The surface that the binder covered was largely hydrophobic, formed by a helix near the target's C-terminus together with neighboring strands and loops. The target was a host attachment protein from Gammaproteobacteria, or possibly one domain of it. All structures and binding outcomes described here were computed, not measured.

Target sequence: MKMMTVLVADASEAKVFSAENRHATLSEIKHIKNPTGHLLEQELTSDTPGRIMSRGGGSHNYQTAETHKHHDEVAFASLVIRFLRDLYETQSLGNLVILAAPDFLGELRKLMPANIKKHIILEKPRDLVAMEKQEIQAHLHGYFQSEFLNG

Starting 72-residue minibinder: SEEVAKELLEEIIKFYDYLKKHLSPKEFEEFLDKLRKFLALWSFFQDDNIEKFLSDLYRFFKKAYEKTKASQ

The binder's second helix made most of the contacts. Its Phe38, Leu41, Trp42 and Phe45 gathered around the target's Phe144, while its Phe44 reached toward the target's Met4, Ala19, Ala24 and Leu26. Its third helix lay against the target's Phe148, Leu149 and chain end. Each round was compared with the parent sequence, meaning the best design up to that point.

In the first round, binding with K34P and K37E was predicted to worsen sharply, and no reliable bound structure emerged. Both binder lysines had rested against the target's Phe148, and Lys37 against Ile121 too. Proline may have disrupted the helix, or glutamate may have suited this greasy patch poorly.

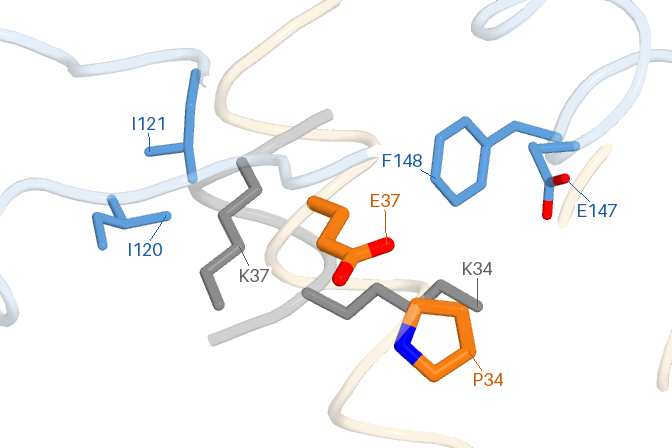
K34P and K37E near the target's Ile121, Glu147 and Phe148, with old side chains gray, new ones orange and target residues blue. Throughout, dashed lines are the polar contacts of just the one model drawn; the text counts only contacts that most of the models share.

The predicted effect of K34E and S43G on binding was detrimental. Glutamate only grazed the target's Phe148, and glycine lost the serine's hydrogen bond to the target's Asn21. Either loss could have mattered, as could glycine's tendency to loosen a helix.

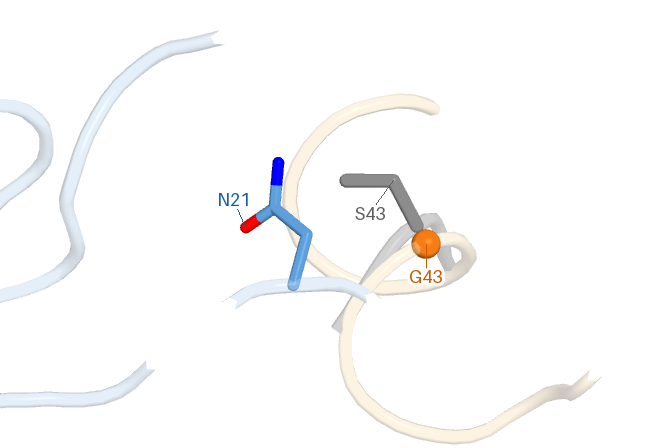
S43G beside the target's Asn21.

Next came L41E and F44L, giving a much looser predicted binder than the parent sequence, with no dependable placement on the target. The binder's Leu41 had nestled among the target's Ile121, Leu122, Phe144 and Phe148. Burying a charge there would probably be costly, though the loss of the Phe44 ring may also have contributed.

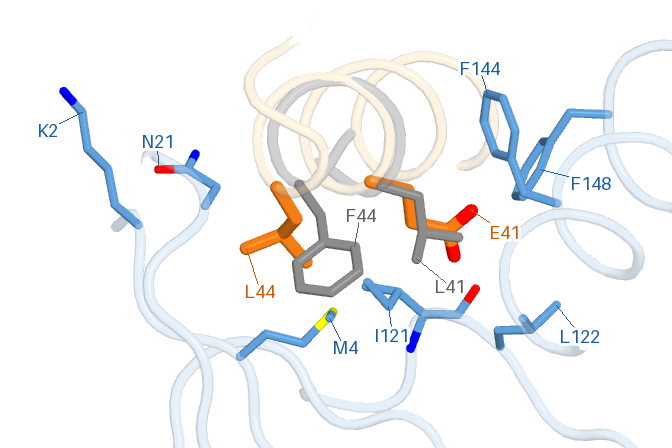
L41E and F44L, overlaid on the earlier design's pose, near the target's Met4, Ile121, Phe144 and Phe148.

With F45N and D56W, predicted binding fell steeply, and the complex could not be modelled with confidence. The binder's Phe45 had covered the target's Leu140, His141 and Phe144, a surface that a small polar asparagine would likely cover poorly. Tryptophan also added bulk where the binder's Asp56 had met the target's Leu149.

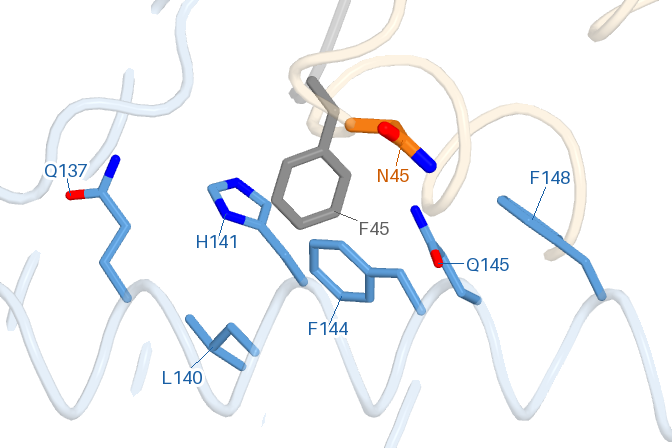
F45N facing the target's Leu140, His141 and Phe144.

The computed effect of K37R and Q46N was favorable, and both replacements entered the parent sequence. Arginine kept the lysine's contacts with the target's Ile121 and Phe148 and added a hydrogen bond to the Ile121 backbone, a plausible source of the gain. Binder loop position 46 made no lasting target contact before or after, although an indirect effect remained possible.

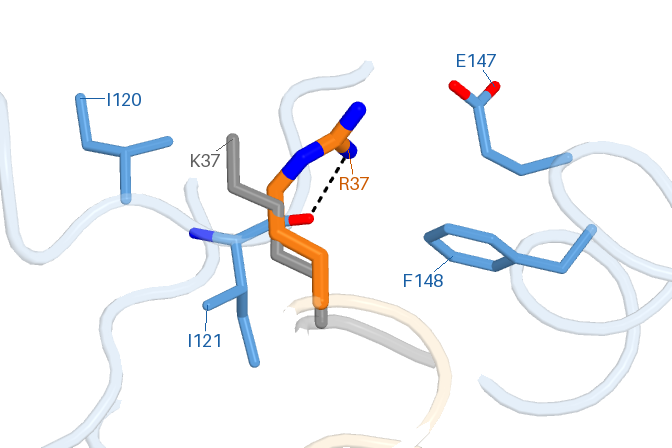
K37R beside the target's Ile121, Glu147 and Phe148.

A40T and L41V together produced a looser predicted binder than the new parent sequence. Binder position 40 stayed at the fringe, but the shorter valine lost the target's Leu122 and Phe148, and the binder's Phe44 slipped off Ala19 and Ala24. A new salt bridge from the binder's Arg37 to the target's Glu147 apparently did not make up for the poorer packing.

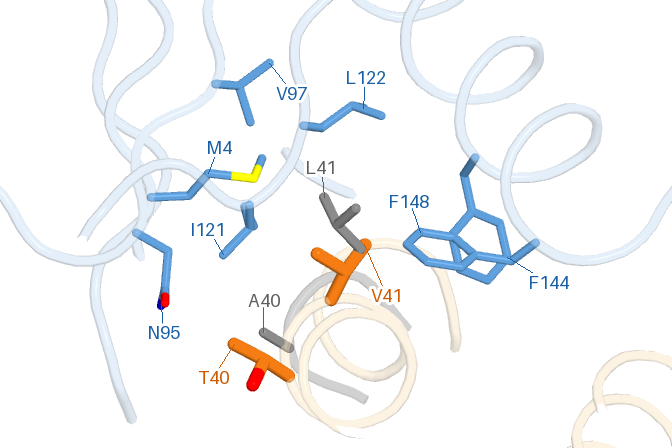
A40T and L41V near the target's Asn95, Ile121, Leu122 and Phe144.

Binding with F38W and D56Q was predicted to deteriorate greatly, with no trustworthy arrangement of the two chains. The binder's Phe38 had fitted against the target's Phe144, Phe148 and Leu149. A larger ring may have crowded that space, but the change at position 56 could also have been responsible.

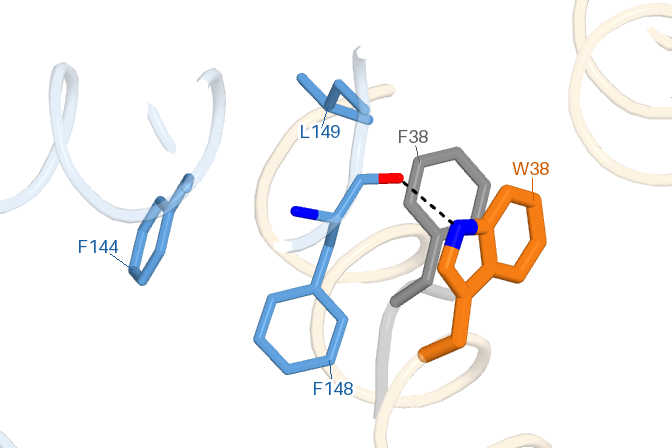
F38W among the target's Phe144, Phe148 and Leu149.

The effect of R37M and F44V on modelled binding was strongly detrimental. Methionine preserved the arginine's nonpolar contacts but could not hydrogen-bond to the target's Ile121 backbone. Valine retained the target's Met4 while losing side-chain contact with Ala19, Ala24 and Leu26, suggesting that it was too small for this site.

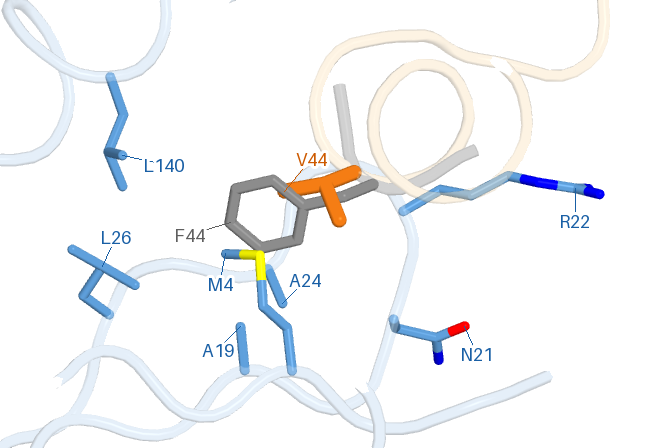
F44V near the target's Met4, Ala19, Ala24 and Leu26.

The round with F38A and D56S yielded a far looser predicted binder, whose position on the target was uncertain. Alanine removed the ring that had met the target's Phe144, Phe148 and Leu149, probably leaving a gap, though serine's share of the loss was unknown.

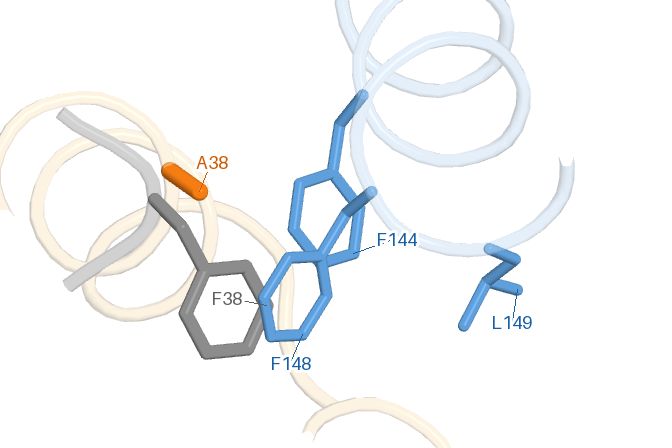
F38A facing the target's Phe144, Phe148 and Leu149.

With L41W and F45Y, predicted binding worsened. Tryptophan left the target's Ile121 and Leu122 and reached Leu149, while tyrosine gave up Ala24 and Leu140 for Arg22. The binder's Phe38 and Trp42 both lost the target's Phe144, so the added bulk seemed to displace neighboring side chains.

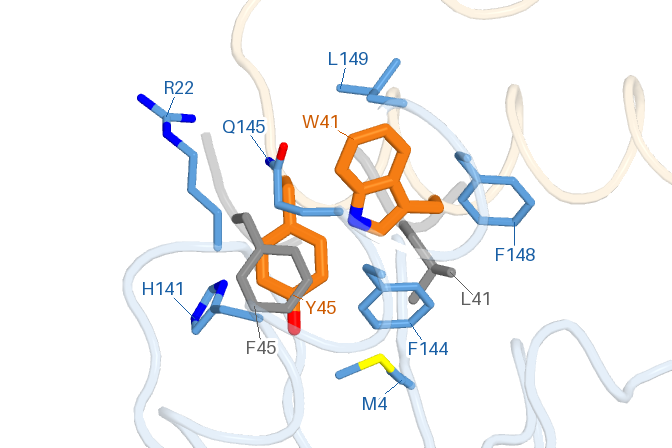
L41W and F45Y near the target's Arg22, His141, Phe144 and Leu149.

The predicted effect of S43E and D56Y was highly unfavorable. Glutamate lost the serine's backbone hydrogen bond with the target's Arg22. Tyrosine kept the target's Leu149 and gained Phe144, but the binder's Lys34, Arg59 and Lys63 lost hydrogen bonds to the target's C-terminal stretch. The ring may have bought local contact at the expense of the wider fit.

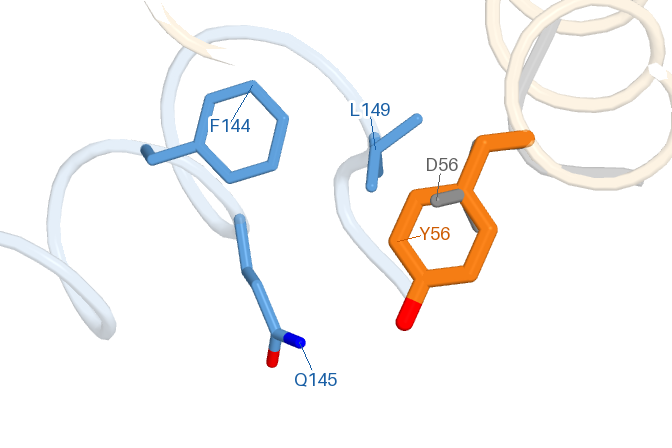
D56Y near the target's Phe144, Gln145 and Leu149.

R37K and F44Y gave a binder predicted to be about as tight as the parent sequence, which was retained. Lysine gave up the hydrogen bond to the target's Ile121 backbone. Tyrosine shifted from the target's Ala19 and Leu26 toward its N-terminus, hydrogen-bonding to Asn95 and the backbone of Lys2, Met3 and Met4. A gain at one position may have offset a loss at the other.

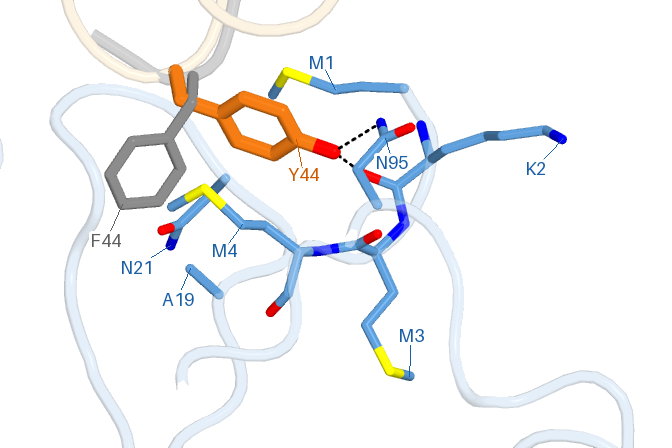
F44Y near the target's Lys2, Met3, Met4 and Asn95.

Binding with F44M and D56E was computed to weaken greatly. Methionine touched the target's Met4, Leu26 and Leu140 but lost Ala19, Ala24 and the backbone hydrogen bonds with Arg22, His23 and Ala24. Glutamate still met the target's Leu149, yet the binder's Lys34 and Lys63 lost hydrogen bonds nearby. A flexible chain at position 44 may have anchored the binder less well than a ring.

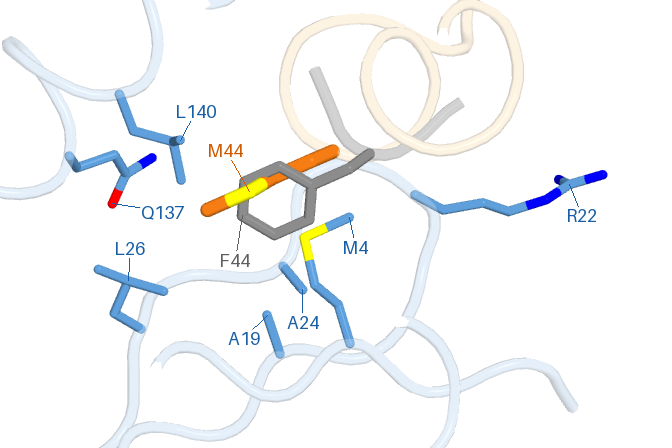
F44M among the target's Met4, Ala19, Leu26 and Leu140.

The modelled effect of F38L and L41V was detrimental. Leucine fell short of the target's Leu149, and valine again missed Leu122 and Phe148. Both side chains remained hydrophobic, which suggested that reach mattered as well as chemistry.

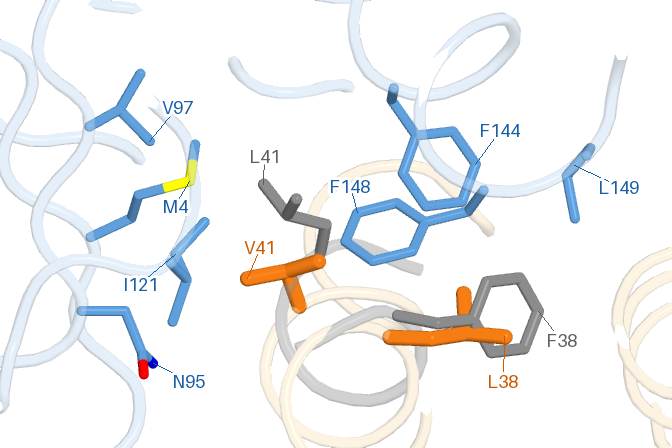
F38L and L41V near the target's Ile121, Phe144, Phe148 and Leu149.

Combining R37M and F38W made a much looser predicted binder, with no credible complex. Methionine lacked the arginine's hydrogen-bonding group, and tryptophan again enlarged the ring facing the target's Phe144. Each had appeared in an earlier large loss, but neither had been tested alone.

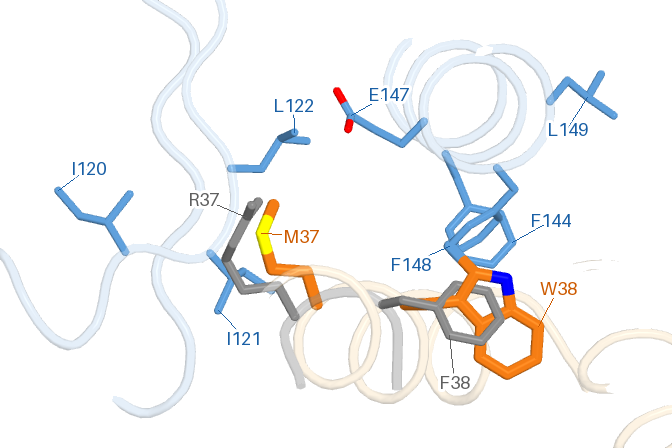
R37M and F38W near the target's Ile121, Phe144 and Phe148.

With A40L and S43D, predicted binding held about steady, and the parent sequence stayed unchanged. Leucine made fuller contact with the target's Ile121 than alanine had, and aspartate kept the backbone hydrogen bond with the target's Arg22. Extra contact at this edge brought no evident net benefit.

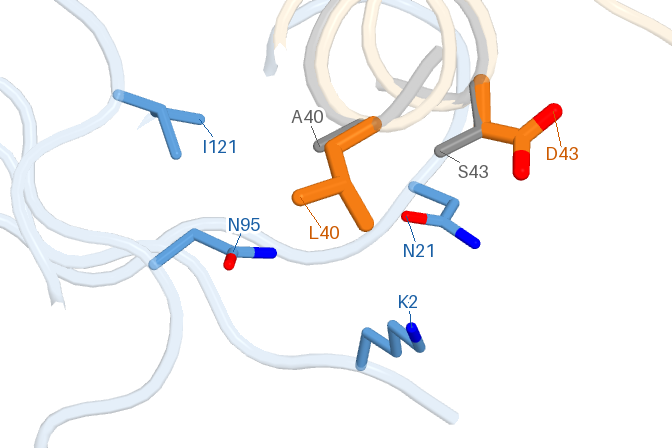
A40L and S43D near the target's Asn21, Asn95 and Ile121.

The effect of S43L and F45L on predicted binding was favorable, and both were carried forward. Leu43 only brushed the target's Arg22, losing the backbone hydrogen bond, while Leu45 kept Leu140, His141 and Phe144 but not Ala24. The binder's Arg37 gained a salt bridge to the target's Glu147, though that had also appeared in weaker variants. The contacts did not clearly explain the gain.

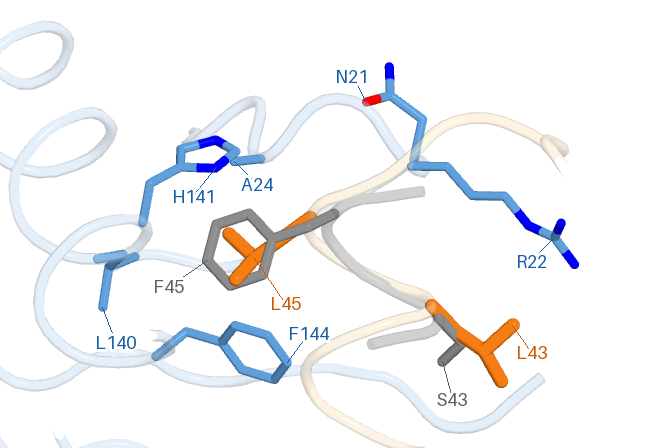
S43L and F45L near the target's Arg22, Leu140, His141 and Phe144.

R37L and W42Y resulted in a far looser predicted binder than this updated parent sequence. Leucine still lay against the target's Ile121 and Phe148 but lost both the backbone hydrogen bond and the Glu147 salt bridge. Tyrosine kept the target's Phe144, while the binder's Asp47 lost a hydrogen bond to His23. The missing polar contacts probably mattered, though the smaller ring may have too.

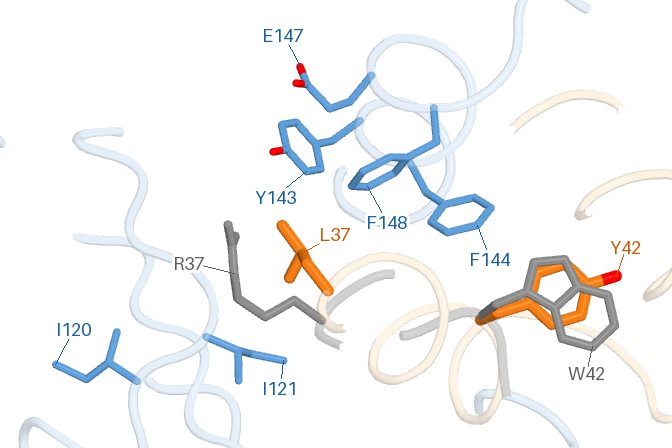
R37L and W42Y near the target's Ile121, Phe144, Glu147 and Phe148.

The best design overall carried K37R, S43L, F45L and Q46N. It was predicted to bind better than the starting design, with a confidently modelled interface.

Final sequence: SEEVAKELLEEIIKFYDYLKKHLSPKEFEEFLDKLRRFLALWLFLNDDNIEKFLSDLYRFFKKAYEKTKASQ

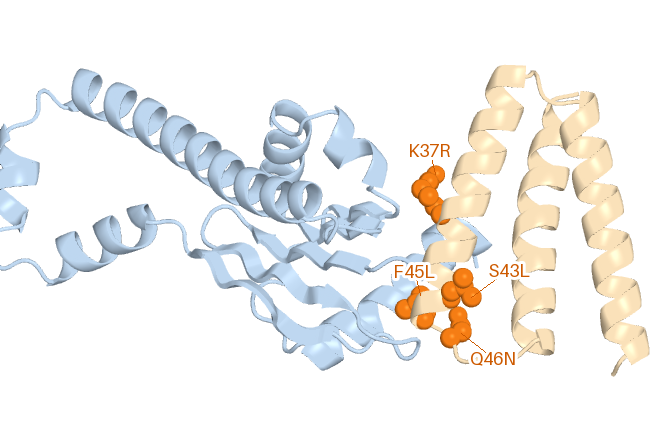
The final complex, with the target pale blue, the binder pale orange and side chains that differ from the start as orange spheres.

Because replacements came in pairs, the preference at any single position remained an inference. The predictions favored a closely fitted hydrophobic core around the target's Phe144 and Phe148, with phenylalanine at binder position 38, leucine at 41 and tryptophan at 42. Variants that shrank or enlarged 38 or 41, or put a charge at 41, all fared worse. Position 44 appeared to need an aromatic ring near the target's Met4, since variants with leucine, valine or methionine lost heavily. Position 45 accepted leucine or phenylalanine against the target's Leu140, His141 and Phe144.

At the rim, the predictions favored arginine at binder position 37, which combined nonpolar contact with bonds to the target's Ile121 backbone and Glu147. Lysine was workable there, whereas acidic or purely hydrophobic side chains appeared only in large losses. The final binder's loop residues Asn46, Asp47 and Asp48 added polar contacts with the target's Arg22 and His23, and positions 40 and 43 tolerated some variety. The predictions argued against proline or glutamate at 34 and for keeping Asp56 beside the target's Leu149, since every variant that replaced it was expected to bind far more weakly.